# Design review: a minibinder against a bacterial DUF1330 protein

The target is a DUF1330 domain-containing protein from bacteria.

Target sequence: MPAYFIVEVHVTNPEPYAAYRDLATASVARHGGRFLARGGAVTALEGDWQPERFVIIEFPSVDAAKAFYTSADYQEALQVRLANSVGKAFIVEGYSPPM

Starting binder sequence: EKVSEDELFEAYAAFNEVLREMDPEIMRQLAGQFLKFRRYFESKSKSGRAALREAKRRVERLLEQTDPELKERFEEAYNRLFEVLEKRAQ

The predicted pose of the binder on its target:
């Protein structure tokens, strides 16, 4: 079952945040993930909430997404993200519909 | 395996949650010291233990600039993460 690593942030310092994007790109690739959404436009529908920067990364499994998160290379990238944005992140297990 | 991947994940998640609540400049410096901690655990060298003690002293100095409640939460999360990493290294 695939899993999705999801991040929603407000970027507080755009220039240093760009370094996170580069580090994260490399780390995601190294750990077998792929970006499905990366800061694209968000159309809010319900819930009185307007997500700002929204990122969705697909991993082959929940365990793979967790291993990515705890890896040394992603933890280095994460420090840049934490210093230059505010927001939330989580992992959700995917759904594979019948063929 | 004495420490599960879930235990490691939960320890990191709790640690990063506390970091996220700190003043951004203090958080950036603490995170840099933690990377040094992780590298020393991975190396398992005797010189790494001395560097680890120095990194701990630097962390203590940084925490003196932090709200006492956040300092306490950081120390709890840090000690738990440190314990988990030590068990995995054995």
């Amino acid at each position: 079952m695939p899993a999705y690593f999801i991040v929603e942030v407000h970027v507080t310092n755009p220039e240093p945040y760009a370094a996170y994007r580069d580090l994260a790109t490399a780390s995601v690739a190294r750990h077998g993930g792929r970006f499905l959404a990366r800061g694209g436009a968000v159309t809010a529908l319900e819930g009185d909430w307007q997500p700002e920067r929204f990122v969705i990364i697909e991993f082959p499994s929940v365990d793979a997404a967790k291993a990515f998160y705890t890896s040394a290379d992603y933890q280095e990238a994460l420090q840049v993200r934490l210093a230059n944005s505010v927001g939330k992140a989580f992992i959700v297990e995917g759904y594979s519909p019948p063929m | 395996e004495k420490v599960s991947e879930d235990e490691l994940f939960e320890a990191y998640a709790a640690f990063n949650e506390v970091l996220r609540e700190m003043d951004p400049e203090i958080m950036r410096q603490l995170a840099g010291q933690f990377l040094k901690f992780r590298r020393y655990f991975e190396s398992k060298s005797k010189s790494g233990r001395a560097a680890l003690r120095e990194a701990k002293r630097r962390v203590e100095r940084l925490l003196e600039q932090t709200d006492p409640e956040l300092k306490e939460r950081f120390e709890e999360a840090y000690n738990r993460l440190f314990e988990v990493l030590e068990k995995r290294a054995q």

All structures and outcomes here are computed predictions, with nothing measured in a lab.

## 1. P24E

The swap P24E, in the binder's second helix, scores below the starting design. Neither the Pro24 nor the Glu24 version can be placed reliably on the target, so there are no contacts to explain the difference. The starting design remains the best design so far.

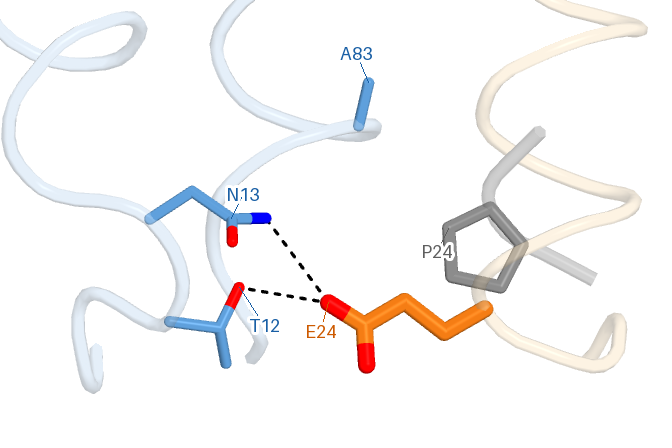
P24E, with the old side chain in gray, the new one in orange, and target residues Thr12, Asn13 and Ala83 in blue. Each close-up shows one of several predicted models, with close polar atoms joined by dashes; the description keeps to bonds found in a majority of the models.

## 2. R28F

With R28F, also in the second helix, predicted binding is greatly improved over the starting design. The binder now takes up a defined position, with its Phe28 lying against Gln79 and Val80 on a target helix. An aromatic ring can cover valine and the methylene groups of glutamine without the cost of burying a charge, which probably makes it a better partner here than arginine. R28F is carried forward.

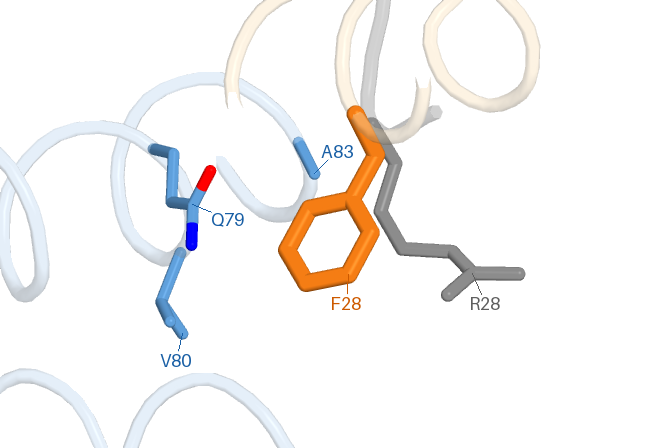
R28F beside target residues Gln79, Val80 and Ala83.

## 3. Q33I

Adding Q33I to the second helix is expected to help. Neither Gln33 nor Ile33 of the binder keeps a consistent contact with the target, so the interface offers no direct explanation. The more hydrophobic side chain may improve packing within the binder itself. This mutant, carrying R28F and Q33I, becomes the best design so far.

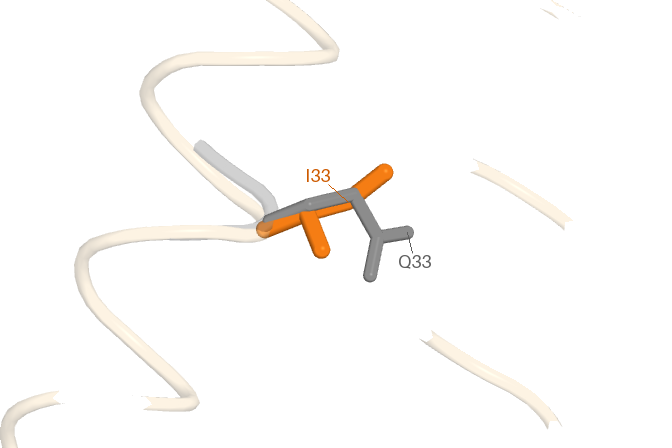
Q33I, with no target residue near enough to be drawn.

## 4. L35I

The predicted effect of L35I, in the second helix, is negative. The binder's Leu35 rests against target Gln75 and Glu76, and Ile35 keeps both partners, while binder Phe28 gains a contact with target Ala83. Since no partner is lost, the cause may be shape: isoleucine branches closer to the backbone, fills space differently and is less favorable in a helix. Leu35 stays.

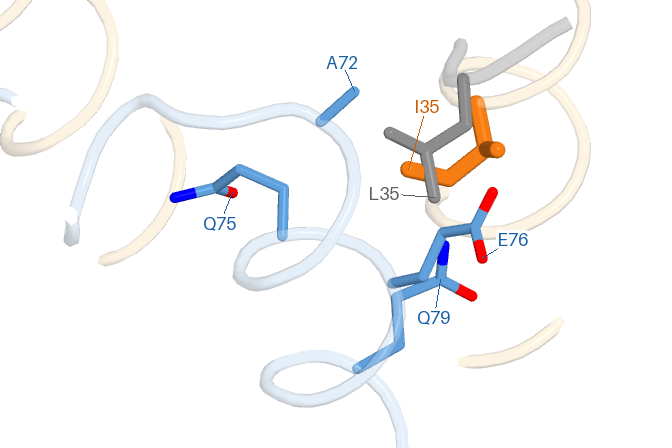
L35I with target residues Ala72, Gln75, Glu76 and Gln79.

## 5. L19K

The L19K mutant, altered in the first helix, is expected to be a much weaker binder than the best design so far. The binder's Leu19 only grazes target Leu82, yet with Lys19 the binder no longer has a reliable position on the target. Such a light contact seems too little to account for the loss. More plausibly, a charge is poorly tolerated beside the target's leucine, or it disturbs packing between the binder's helices. The swap is dropped.

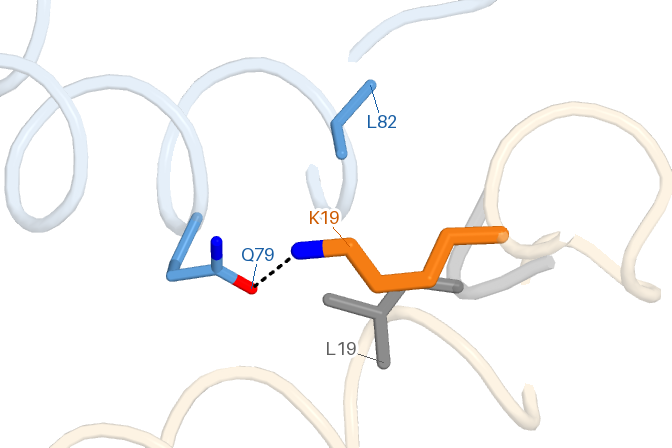
L19K near target residues Gln79 and Leu82.

## 6. M27A

Predicted binding is reduced by M27A, in the second helix. The long, flexible side chain of binder Met27 reaches target Leu82 and Ala83, whereas Ala27 has no lasting contact with the target. The lost nonpolar packing may contribute, though one replacement cannot show that the position needs a large side chain. Met27 is retained.

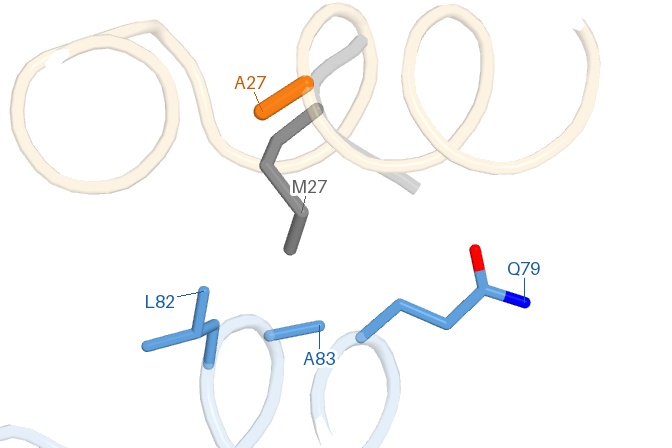
M27A facing target residues Gln79, Leu82 and Ala83.

## 7. K2L and D6S

This mutant combines K2L, in the binder's opening loop, with D6S, in its first helix, and it scores below the best design so far. Binder position 2 has no regular target partner as either lysine or leucine. Binder Asp6 forms a salt bridge with target Lys66 while sitting close to the like charge of target Asp63, and Ser6 engages neither.

Losing the attraction may cost more than relieving the repulsion gains, but the two swaps come together and their effects cannot be separated. Neither is kept.

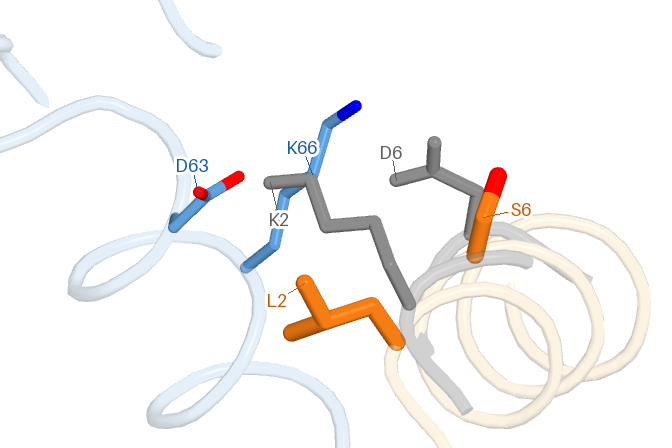
D6S and K2L, with target residues Asp63 and Lys66.

## 8. L8E

In the first helix, L8E is expected to hurt. Both Leu8 and Glu8 of the binder sit against target Thr70, but the swap puts a carboxylate where a nonpolar side chain was, and partly shielding that charge from water is likely to be costly. In the mutant, binder Glu5 also comes close to target Asp63, which may add repulsion. The design keeps Leu8.

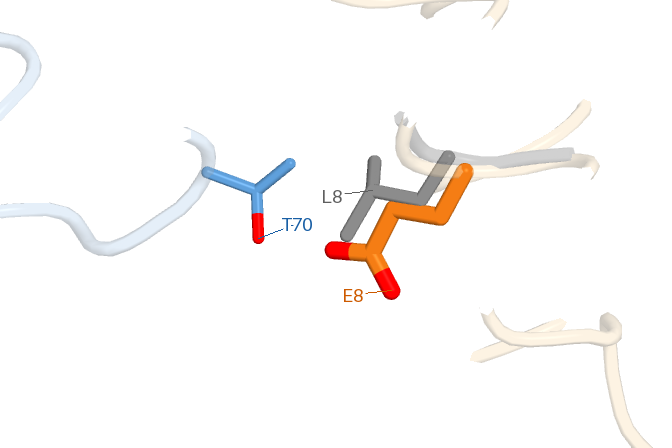
L8E next to target residue Thr70.

## 9. M27G and K71R

Pairing M27G in the second helix with K71R in the fourth leaves predicted binding essentially unchanged. Binder Gly27 gives up the methionine's contacts with target Leu82 and Ala83, although neighboring binder Phe28 now reaches that alanine. Binder position 71 makes no persistent target contact with either side chain.

Glycine removes even more side chain than alanine, so lost packing alone cannot explain the M27A result. The added contact or K71R might compensate here, but this mutant does not establish either idea. The best design so far keeps Met27 and Lys71.

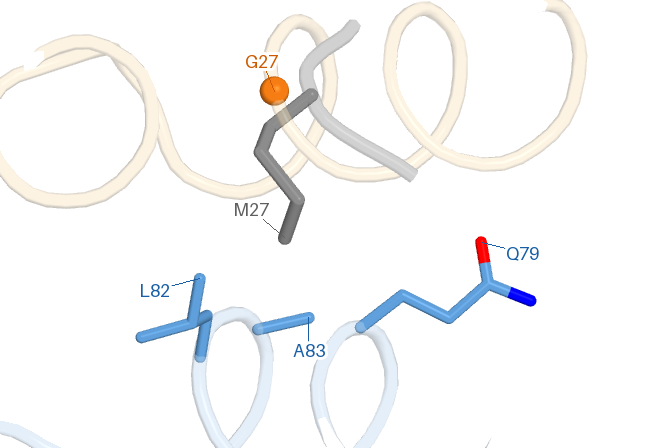
M27G with target residues Gln79, Leu82 and Ala83.

## 10. R38W

R38W, in the second helix, has a strongly negative predicted effect. The binder's Arg38 donates a hydrogen bond to the backbone of target Thr70 and lies against target Ala72. With Trp38, the complex has no dependable arrangement. Arginine's reach and flexible presentation of hydrogen-bond donors probably suit the backbone carbonyl at the end of this target helix, in a way that a rigid indole cannot copy. Arg38 stays.

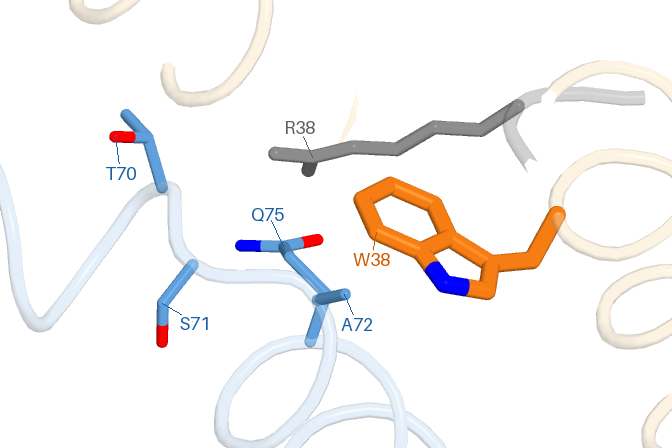
R38W beside target residues Thr70, Ser71, Ala72 and Gln75.

## 11. E5L and K44G

With E5L in the first helix and K44G in a loop, predicted binding is improved. Binder Glu5 has no stable target partner, but Leu5 nestles against target Asp63, Lys66 and Ala67. Leucine can cover the alanine and the hydrocarbon stem of the lysine, and it removes a negative charge from the neighborhood of the aspartate.

Binder position 44 has no sustained target contact before or after. The new packing makes E5L the more obvious explanation, but an effect of glycine on the loop cannot be excluded. Both swaps join R28F and Q33I in the best design so far.

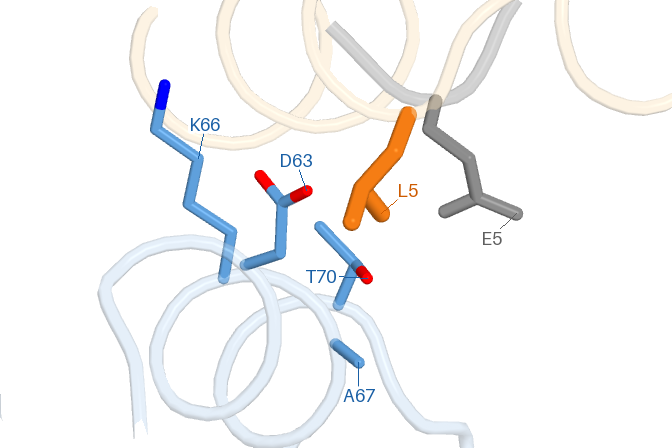
E5L with target residues Asp63, Lys66, Ala67 and Thr70.

## 12. A31G

The A31G mutant, changed in the second helix, is expected to be a weaker binder. Binder Ala31 rests against target Gln79, while Gly31 makes a backbone hydrogen bond to that residue instead.

The changes spread across the interface. Binder Phe28 loses target Gln79 and Val80, and binder Leu5 loses target Ala67. Meanwhile binder Arg20 meets target Leu82, and binder Phe34 meets target Gln75. This pattern suggests that the alanine methyl helps seat the helix so that its phenylalanine at position 28 can reach the target. Glycine may also make the helix less stable. Ala31 is retained.

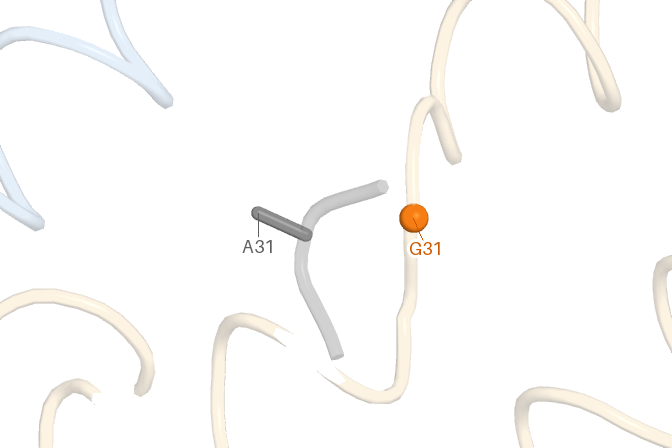
A31G, with the old binder laid onto the new pose and no target residue close enough to be drawn.

## 13. L35I and S45E

Together, L35I in the second helix and S45E in a loop score far below the best design so far. Binder Ile35 keeps the leucine's contact with target Glu76 and adds a backbone hydrogen bond to it. Binder position 45 has no consistent target contact in either form.

These contacts do not explain so large a drop. L35I alone is also unfavorable in mutant 4, but that design lacks E5L and K44G, so the larger loss cannot simply be assigned to S45E. Both swaps are left behind.

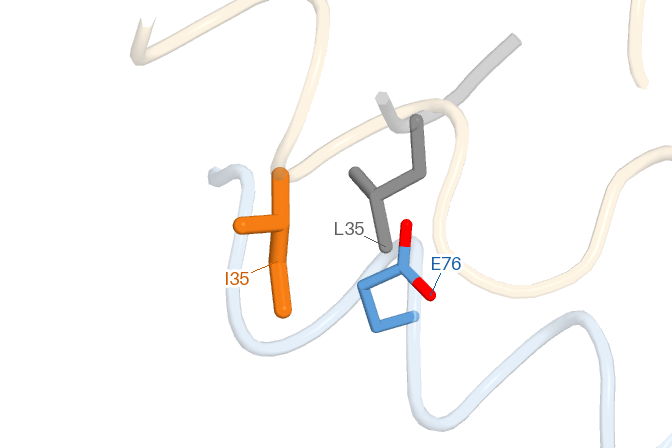
L35I and target residue Glu76, with the old binder laid onto the new pose.

## 14. R38E

Predicted binding is sharply reduced by R38E, in the second helix. Binder Glu38 loses the arginine's hydrogen bond to the backbone of target Thr70 and its contact with target Ala72, and only brushes target Gln75. Farther along the helix, binder Phe28 comes away from target Gln79 and Val80.

A carboxylate cannot donate a hydrogen bond to a carbonyl. Taken with R38W, this suggests that binder Arg38 helps hold the whole helix in place, and it is kept.

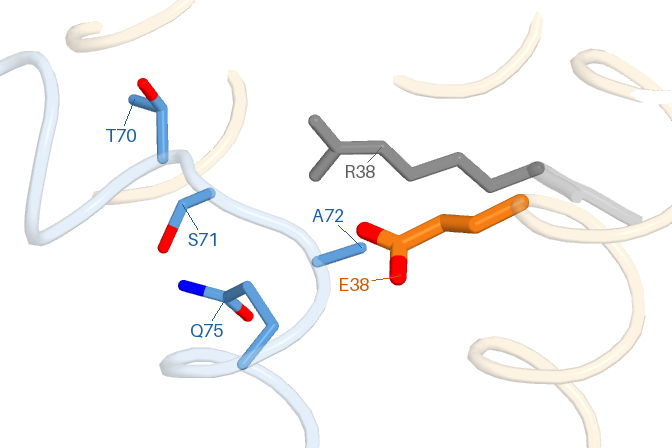
R38E with target residues Thr70, Ser71, Ala72 and Gln75.

## 15. D6I

The first-helix swap D6I is expected to hurt badly. Isoleucine cannot form the salt bridge that binder Asp6 makes with target Lys66, and the mutant has no well-defined placement on the target. This single swap supports the idea from mutant 7 that the acid is worth having despite nearby target Asp63. The loss is larger than in that serine-containing mutant, so the bulk or branching of isoleucine may carry a further cost. Asp6 stays.

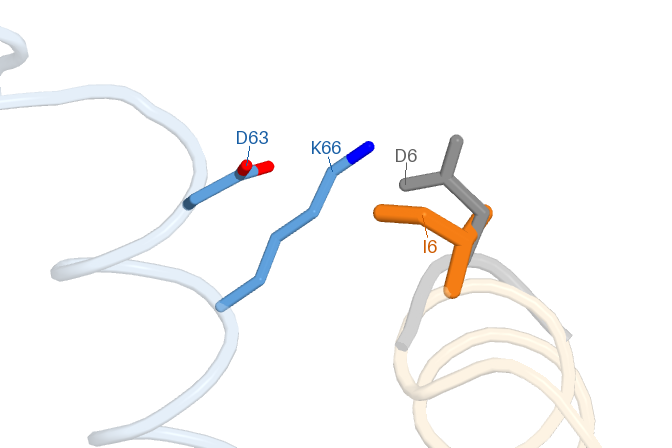
D6I with target residues Asp63 and Lys66, the mutant laid onto the earlier design's pose.

## 16. S4T and A31G

Combining S4T in the opening loop with A31G in the second helix has a large negative predicted effect. Binder position 4 holds no regular target contact as serine or threonine, and here Gly31 has none either. Binder Gly32 also loses its backbone hydrogen bond to target Gln79.

As in mutant 12, binder Phe28 leaves target Gln79 and Val80, while binder Arg20 and Phe34 pick up target Leu82 and Gln75, respectively. The repeated pattern points to A31G as the source of the rearrangement. S4T appears to deepen the loss in this combination, by an unclear route. Neither swap is carried forward.

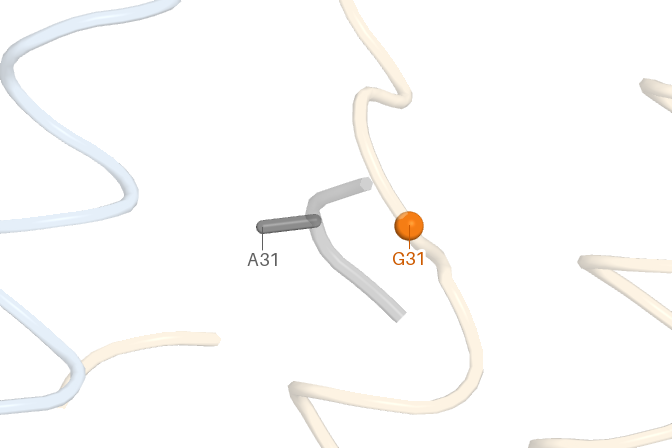
A31G, with the old binder laid onto the new pose and no target residue within drawing distance.

## 17. R57A

R57A, in the third helix, scores about level with the best design so far. Neither Arg57 nor Ala57 of the binder maintains a contact with the target, which fits a position outside the interface. Binder Arg20 gains a contact with target Leu82, without evident benefit. The swap is not adopted.

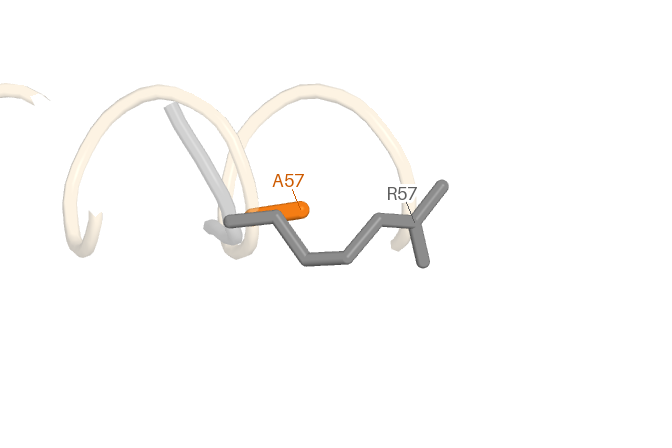
R57A, with no target residue close enough to appear.

## 18. R39N

With R39N in the second helix, predicted binding is about the same. Binder Arg39 forms a salt bridge with target Glu76, and the shorter, neutral Asn39 has no lasting target partner. The bridge apparently adds little, as is common when water competes for both charges. The design keeps Arg39.

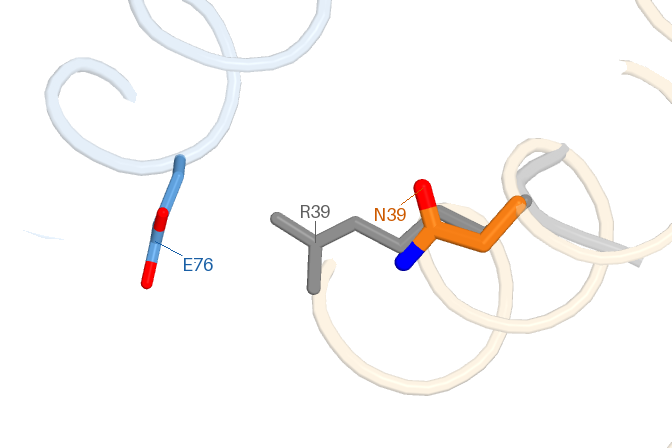
R39N opposite target residue Glu76.

## The final design and what the target wants

The best design overall is mutant 11, which carries E5L, R28F, Q33I and K44G. It scores far above the starting design, and its interface is predicted with confidence.

Final binder sequence: EKVSLDELFEAYAAFNEVLREMDPEIMFQLAGIFLKFRRYFESGSKSGRAALREAKRRVERLLEQTDPELKERFEEAYNRLFEVLEKRAQ

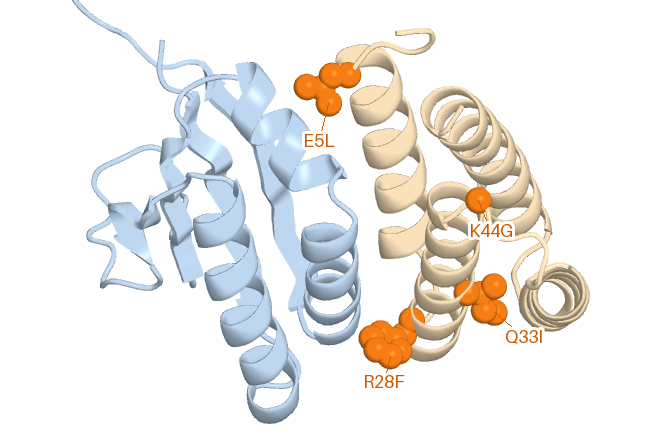
The whole final complex, with the target in pale blue, the binder in pale orange and the side chains that differ from the start as orange spheres.

The predictions favor a binder that lays two helices over the target's largely helical surface from Asp63 to Ala83. On the binder's second helix, they favor aromatic Phe28 against target Gln79 and Val80, small Ala31 against target Gln79, Leu35 against target Glu76, and Arg38 as a long hydrogen-bond donor to the backbone of target Thr70. Binder Met27 covers target Leu82 and Ala83, though the evidence that it is needed is mixed. The salt bridge from binder Arg39 appears dispensable.

On the binder's first helix, the predictions favor acidic Asp6 opposite target Lys66, with nonpolar Leu8 by target Thr70 and Leu19 by target Leu82. Binder Leu5 adds packing, but its benefit is seen only together with K44G. Other residues on this helix contribute contacts whose importance is untested. Binder Phe9 sits among target Lys66, Tyr69, Thr70 and Ile91, and binder Tyr12 meets target Thr70 and Gln75. Binder Asn16 hydrogen-bonds to target Tyr69 and Gln75, and binder Arg20 to the backbone of target Gly87.

The binder changes that the predictions disfavor are glutamate at position 8, lysine at 19, alanine at 27, glycine at 31, isoleucine at 6 or 35, and tryptophan or glutamate at 38. They also favor keeping binder Ile33, which is expected to help without any consistent target contact, so contacts alone are an incomplete guide to which side chains to preserve.